Student: The target is a bacterial TNT domain-containing protein.

Target sequence: MDEAGHIIWPPNRGFAGEPKSTFLETGSRVDRYGYEGGTFVSPEGTPYLNRSLAPGTDLQPYNVYEVVKPVEVQAGEIAPWFDQPGGGLQYEFSKPINELIEDGTLRRVGP

Starting binder: SEEEKELEKLINEIPDFLSKNRTPEIVKEFAKNASEEDRKVLEEAYLMPDHIGDYAYYYLRRKAKKMSIKEAIKELKELLKKLKALQ

Here is the predicted structure of the unmutated complex.
């Protein structure tokens, strides 16, 4: 955060390197701390510190999603940021999570 | 307490709504009474779905700290209603 309390976002959408296109297969489970208008998830159970999330994000909604239909994502390692070590894996959808739920690609399965 | 849970629900429900409904009109209403600096940041962040939710969340937490729990609940319920009317 800057001196005014505003978030300073990581470059490269938070990826440590160049993300690669891949598909999440049916039955895969991913999770997210954050709102469903967003596009980023990680493999279910990725340690919180490895996600490099903005301070206080652990107080936002946490959801687990199951992939129902194979879906293309940009996948890559998470860069260090927000004084967190990073090193987890993140997947970036091309559409908001709520739209993927509405079209049957993802379903909410937890926490 | 029950009031604390209700406030926390509202503080998260509004940013979730904004992340899904980030039109300039809705964002402008959300930021209507914010400082010029906060308004500028919020209005620029609407282009990024993963950013607008976090900014709205922090803004609402700061706002809620400045009032009683009951006042915050009332004000956030009214705000959410106004934002939904702009859908």
């Amino acid at each position: 955060m800057d001196e005014a309390g505003h978030i300073i976002w990581p470059p490269n959408r938070g990826f440590a390197g160049e993300p690669k296109s891949t598909f999440l297969e049916t039955g895969s489970r991913v999770d997210r701390y954050g709102y469903e208008g967003g596009t980023f998830v990680s493999p279910e159970g990725t340690p919180y510190l490895n996600r490099s999330l903005a301070p206080g994000t652990d107080l936002q909604p946490y959801n687990v999603y199951e992939v129902v239909k194979p879906v293309e994502v940009q996948a890559g390692e998470i860069a260090p940021w927000f004084d967190q070590p990073g090193g987890g894996l993140q997947y970036e959808f091309s559409k908001p999570i709520n739209e993927l739920i509405e079209d049957g690609t993802l379903r909410r399965v937890g926490p | 307490s029950e009031e604390e849970k209700e406030l926390e629900k509202l503080i998260n429900e509004i940013p979730d709504f904004l992340s899904k409904n980030r039109t300039p009109e809705i964002v402008k209403e959300f930021a209507k009474n914010a400082s010029e600096e906060d308004r500028k940041v919020l209005e620029e962040a609407y282009l990024m779905p993963d950013h607008i939710g976090d900014y709205a969340y922090y803004y609402l937490r700061r706002k809620a700290k400045k009032m009683s729990i009951k006042e915050a609940i009332k004000e956030l319920k009214e705000l959410l209603k106004k934002l939904k009317a702009l859908q």

Every structure and binding effect discussed here is computed, not measured. Should the binder edit D50L go into the affinity-maturation round?

Tutor: No; it is predicted to undermine binding severely. In a binder loop, D50 forms a salt bridge with target R32 and hydrogen bonds with target T39. Leucine can do neither, which probably explains why the variant finds no reliable binding position.

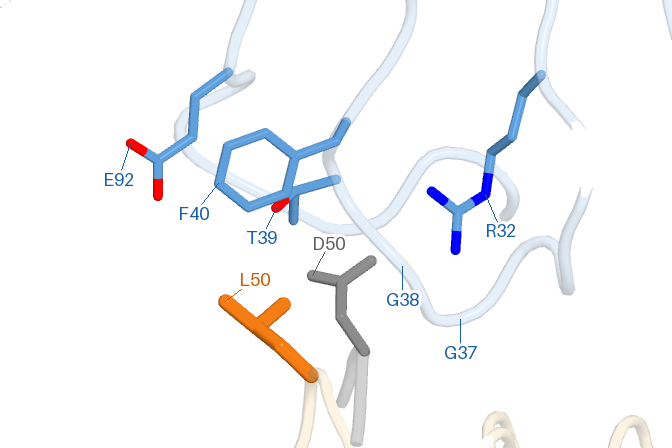
D50L near target R32, T39 and F40, with the old side chain gray, the new one orange and target residues blue. Dashes in these pictures mark polar contacts in a single prediction; only those that persist from model to model count as bonds in the text.

Student: Gain, loss or no change from G53F?

Tutor: A predicted loss. G53 in helix 4 only grazes target Y35. Phenylalanine reaches target G37 and G38, but binder D16 and D54 lose hydrogen bonds, suggesting that the bulk shifts the fit.

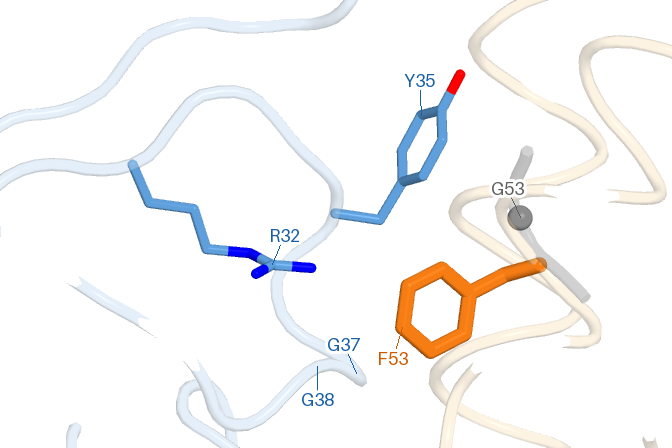
G53F with target Y35, G37 and G38.

Student: Rank N12E/H51Y/Y55I against the baseline: which binds more strongly?

Tutor: The baseline is predicted to be far stronger. Its N12 hydrogen-bonds to target Y35 and the L59 backbone, H51 to target W9, and Y55 to the target's I7 backbone. The variant has no dependable docking, and no single edit can be blamed.

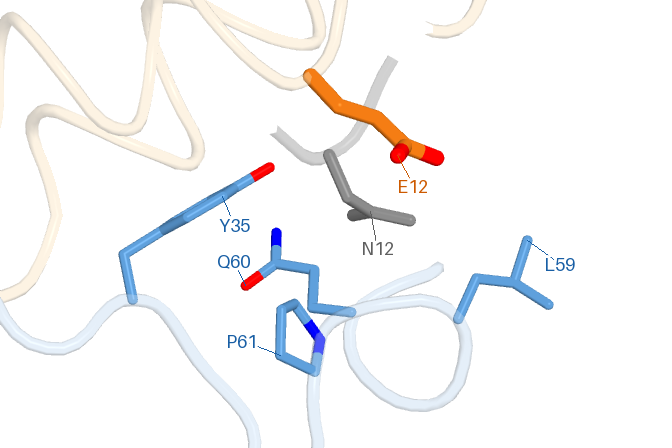
N12E with target Y35, L59 and P61.

Student: Should D16K/D54V go forward?

Tutor: No; modelled binding falls sharply, leaving the placement uncertain. Binder D16 hydrogen-bonds to the target's E36 backbone, and D54 to target Q60. Neither new side chain can accept a hydrogen bond, which may be the cost.

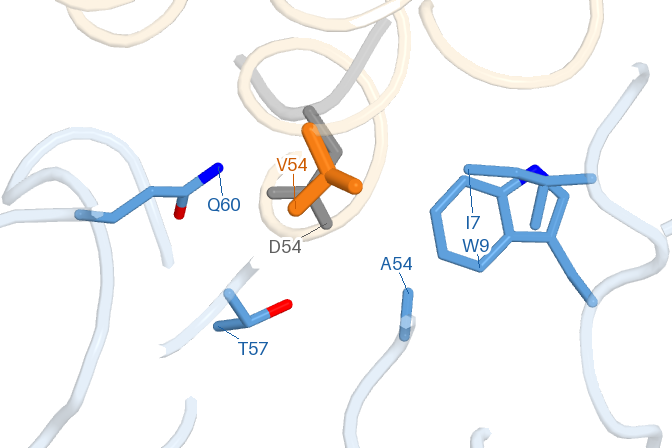
D54V with target W9 and Q60.

Student: Gain, loss or no change from H51Y/G53Y/R61L?

Tutor: A large predicted loss, with no convincing complex. Binder H51 bonds to target W9, while G53 and R61 hardly reach the target. Two tyrosines might crowd the interface, though their effects are not isolated.

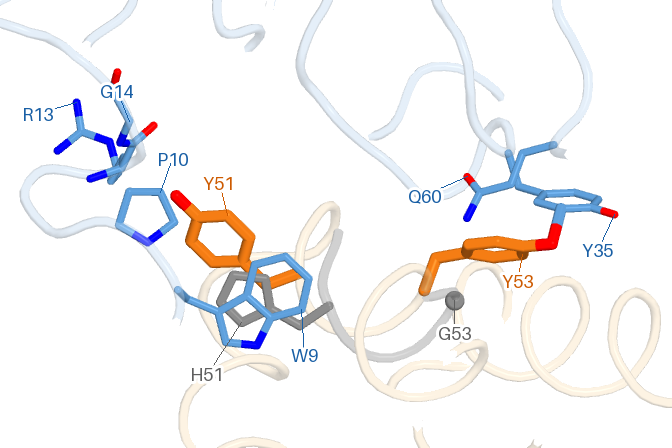
H51Y/G53Y with target W9, Y35 and Q60.

Student: How does S19Y/Y57R rank against the baseline?

Tutor: The baseline is expected to bind much better. Its S19 hydrogen-bonds to the target's G37 backbone, and Y57 rests against target Q60. The variant cannot be placed reliably; perhaps tyrosine is too large for serine's close approach.

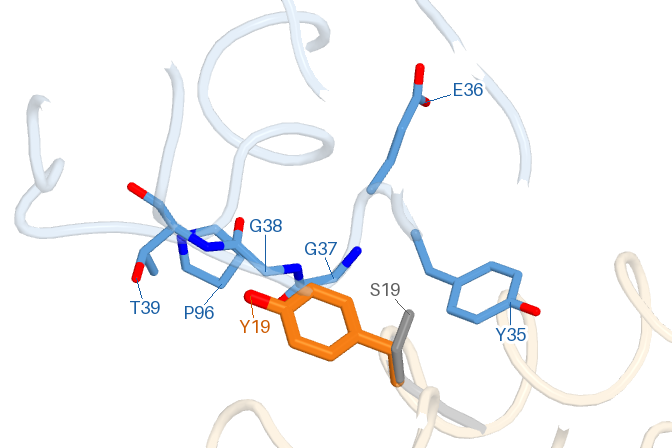
S19Y, overlaid on the baseline's pose, with target Y35, E36 and G37.

Student: Does D38H/D50Y belong in the maturation round?

Tutor: No; predicted binding drops steeply, with no settled arrangement. The edits replace the aspartates that hydrogen-bond to target H6 and pair with target R32. As with D50L, losing the charge opposite that arginine is a plausible cause.

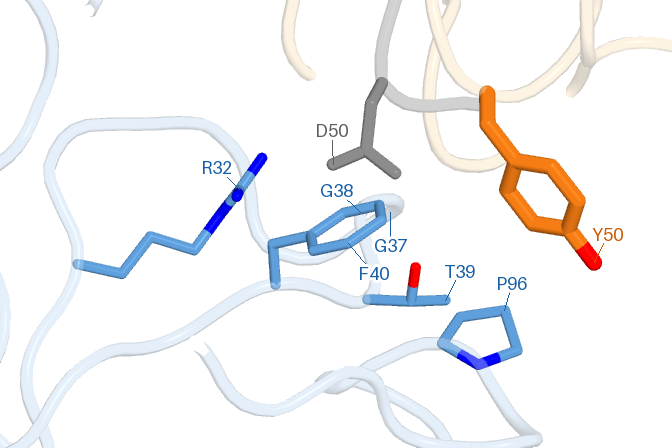
D50Y with target R32, T39 and F40.

Student: Gain, loss or no change from D16N/Y55W/R61Q?

Tutor: A computed loss. Binder N16 keeps aspartate's contacts, but W55 only brushes target I7, where tyrosine lay against target H6, I7 and W9. Binder Q61 loses a marginal contact with target L59. Which change matters is unresolved.

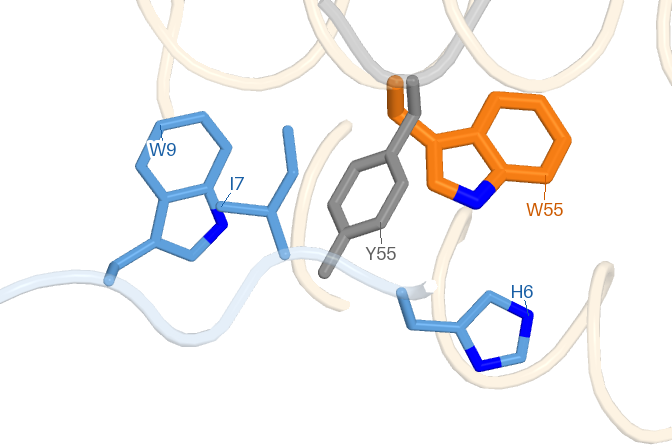
Y55W with target H6, I7 and W9.

Student: Which binds more strongly, D16E/H51I/Y55Q or the baseline?

Tutor: The variant is predicted to be stronger and becomes the baseline. Binder E16 keeps its contacts with target Y35 and the E36 backbone, despite nearing that glutamate's negative charge. Binder I51 lies against target W9 without histidine's hydrogen bond, and Q55 gives up most of tyrosine's contacts. Isoleucine may suit the tryptophan's nonpolar face, but the contacts do not readily explain the gain.

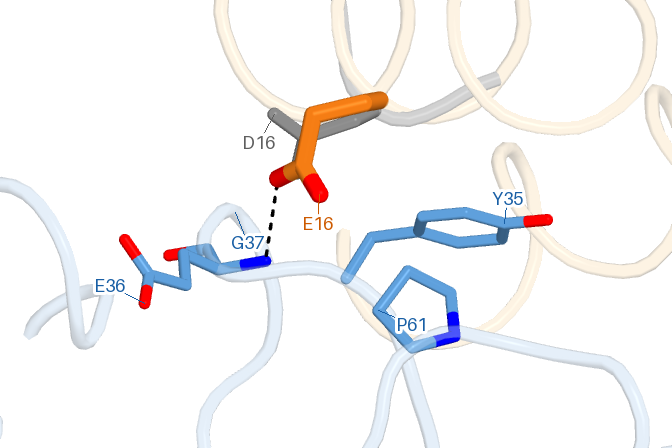
D16E with target Y35 and E36.

Student: Should Y57F go into the round?

Tutor: Yes; it boosts predicted binding and joins the baseline. This helix 4 ring stays against target Q60 but loses contact with target Y35. Shedding the hydroxyl might avoid burying an unpaired polar group, though no new contact accounts for the result.

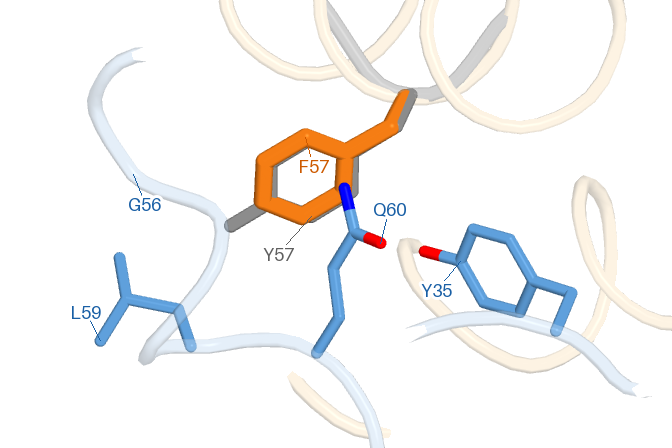
Y57F with target Y35, L59 and Q60.

Student: Gain, loss or no change from P49M/Q55K/R61K?

Tutor: A large modelled loss, without a trustworthy binding position. All three original residues merely skim the target, so contacts explain little. Proline may help shape the loop carrying binder D50.

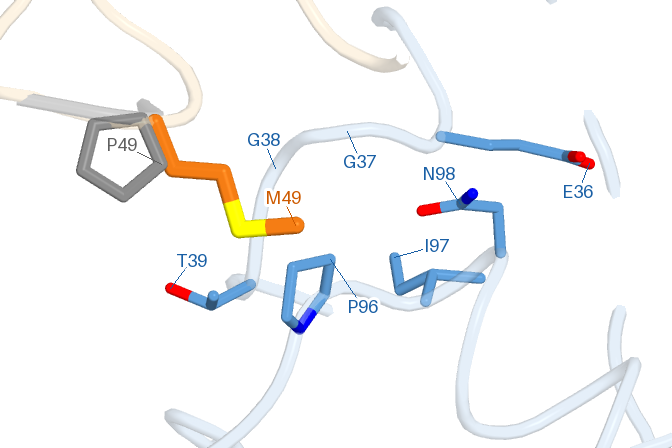
P49M, overlaid on the baseline's pose, with target G37, G38 and T39.

Student: Rank N12W/E16S/Y58N against the baseline.

Tutor: The baseline leads by far in predicted binding. Its N12 and E16 both touch target Y35 and bond to target backbone, while Y58 covers target M1, I7, A54 and P55. Altering both patches together may be why no clear complex emerges.

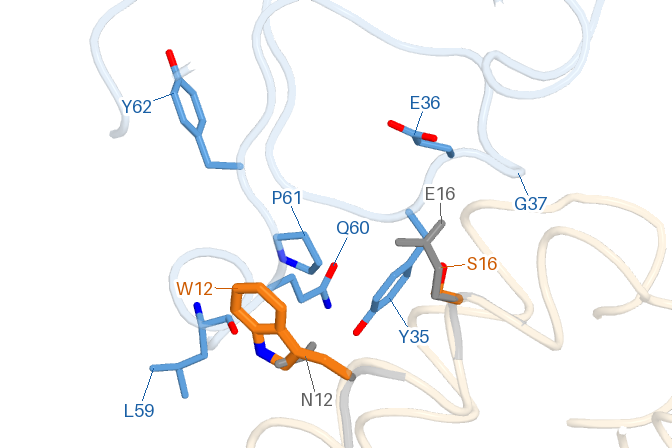
N12W/E16S, overlaid on the baseline's pose, with target Y35, E36 and L59.

Student: Should N12H/E16D/F57L be carried forward?

Tutor: No; it is expected to weaken binding greatly. Binder H12 keeps asparagine's hydrogen bonds but trades packing against target Y35 and P61 for Q60. Binder D16 misses the target's E36 backbone, while L57 still meets target Q60. Elsewhere, binder Y58 loses packing and D50 gains polar contacts, suggesting a shifted fit.

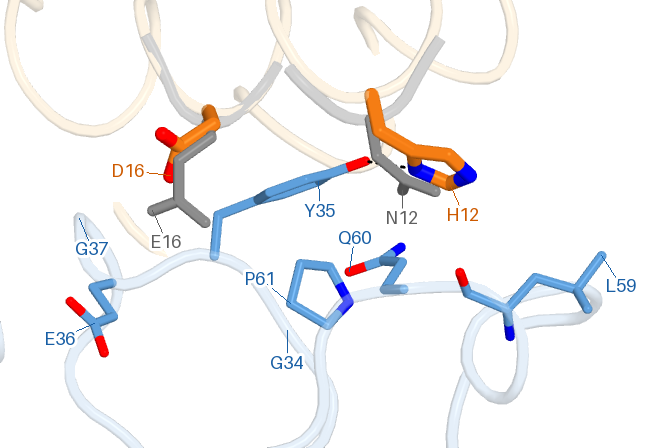
N12H/E16D with target Y35, E36, L59 and Q60.

Student: Gain, loss or no change from N12W/D54S?

Tutor: A heavy predicted loss, with docking unresolved. Tryptophan probably cannot reproduce asparagine's compact bridge between target Y35 and L59, and serine may fall short of target Q60.

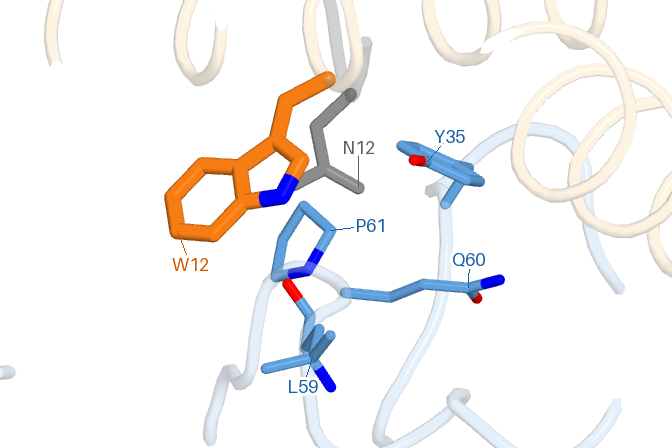
N12W with target Y35, L59 and P61.

Student: Where does P15A/P24K/D54N rank against the baseline?

Tutor: The variant has stronger computed binding and takes over as the baseline. Binder A15 still meets target Y35, N54 retains target W9 and the Q60 hydrogen bond, and K24 makes no lasting contact. Binder F57 also reaches target G56. Alanine may steady helix 1 better than proline, but the credit cannot be divided.

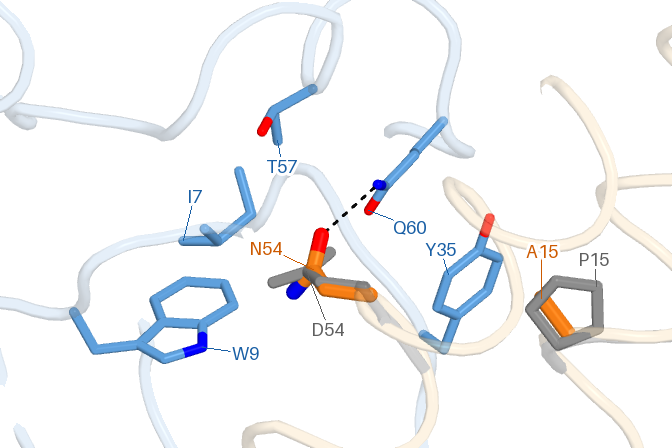
P15A/D54N with target W9, Y35 and Q60.

Student: Should E8L/E25K enter the round?

Tutor: Yes; predicted binding improves, so both edits enter the baseline. In helix 1, E8 scarcely reaches target L59, whereas leucine nestles against it, and binder S19 gains contact with target Y35. The hydrophobic pairing is a plausible cause, although K25 could act indirectly without steadily touching the target.

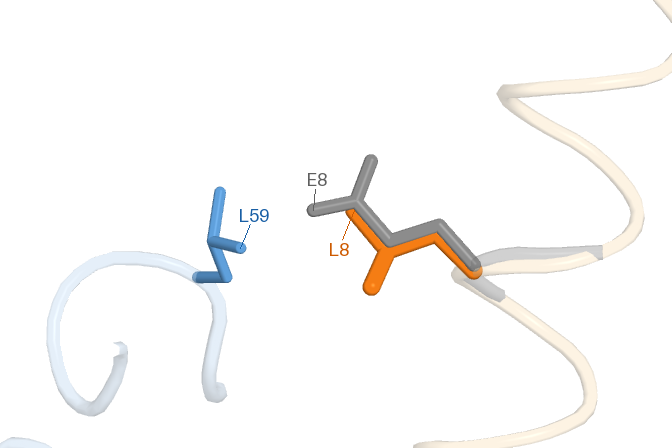
E8L with target L59.

Student: Gain, loss or no change from E43L/G53A?

Tutor: A predicted loss. Binder position 43 stays off the interface. A53 adds contact with target Y35, but binder K20 loses its salt bridge to target E36. Even a methyl group here may nudge the fit.

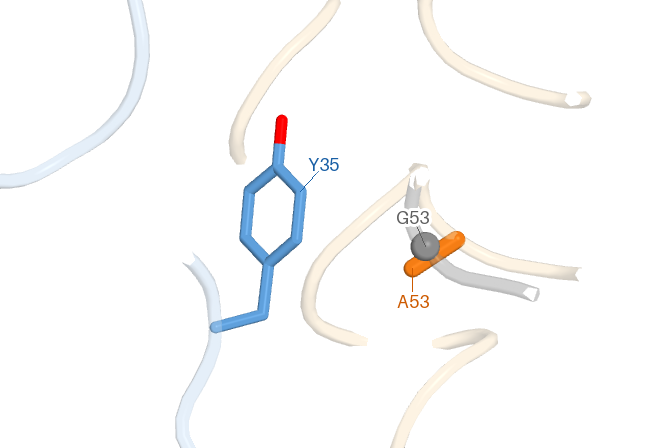
G53A with target Y35.

Student: Which is stronger, E16K/S19G or the baseline?

Tutor: The baseline, by a wide predicted margin. Both edited positions lose their hydrogen bonds to the target backbone at E36 and G37, and binder K20 loses its salt bridge. Glycine may also loosen helix 1.

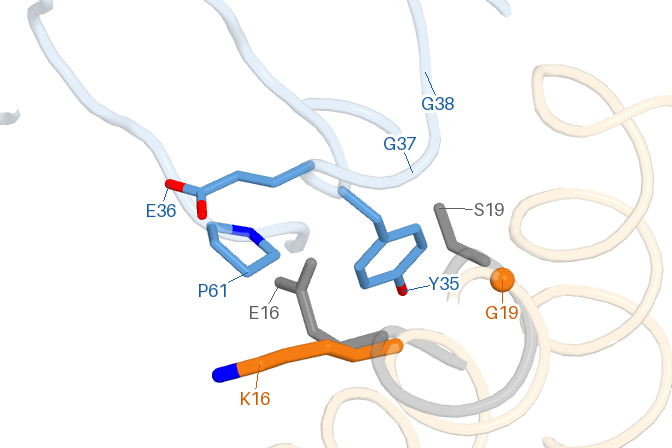
E16K/S19G with target Y35, E36 and G37.

Student: Which design comes out best overall?

Tutor: The one carrying E8L/P15A/D16E/P24K/E25K/H51I/D54N/Y55Q/Y57F. It is predicted to bind far better than the start, with a confidently modelled interface.

Final sequence: SEEEKELLKLINEIAEFLSKNRTKKIVKEFAKNASEEDRKVLEEAYLMPDIIGNQAFYYLRRKAKKMSIKEAIKELKELLKKLKALQ

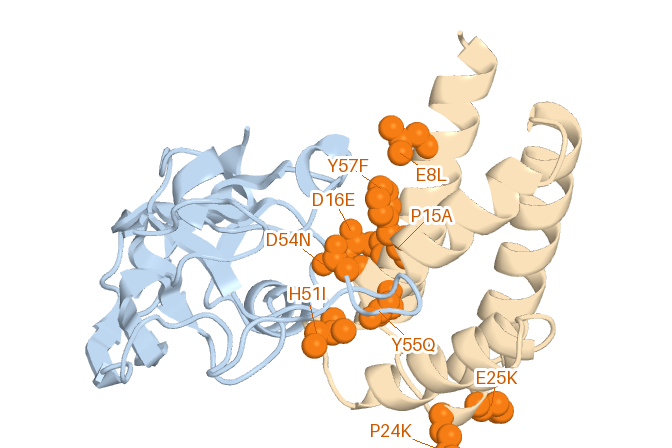
The whole final complex, with the target pale blue, the binder pale orange and side chains that differ from the start as orange spheres.

Student: What does this target want from a binder?

Tutor: The predictions favor a helix 1 that lies along target Y35 and bonds to nearby backbone: asparagine at binder position 12, an acceptor such as glutamate at 16 and serine at 19, with K20 opposite target E36. In the loop, they favor aspartate at 50 for target R32 and T39.

Around these polar contacts, the best design sets L8 against target L59, I51 against target W9, F57 against target L59 and Q60, and Y58 against target I7 and P55. Aspartate or asparagine at binder position 54 supplies the bond to target Q60.

The predictions argue against enlarging binder G53, removing the charge at 50, or placing large rings at 12 or lysine at 16. Most of these preferences come from combined edits and remain tentative; only D50L, G53F and Y57F are assessed alone.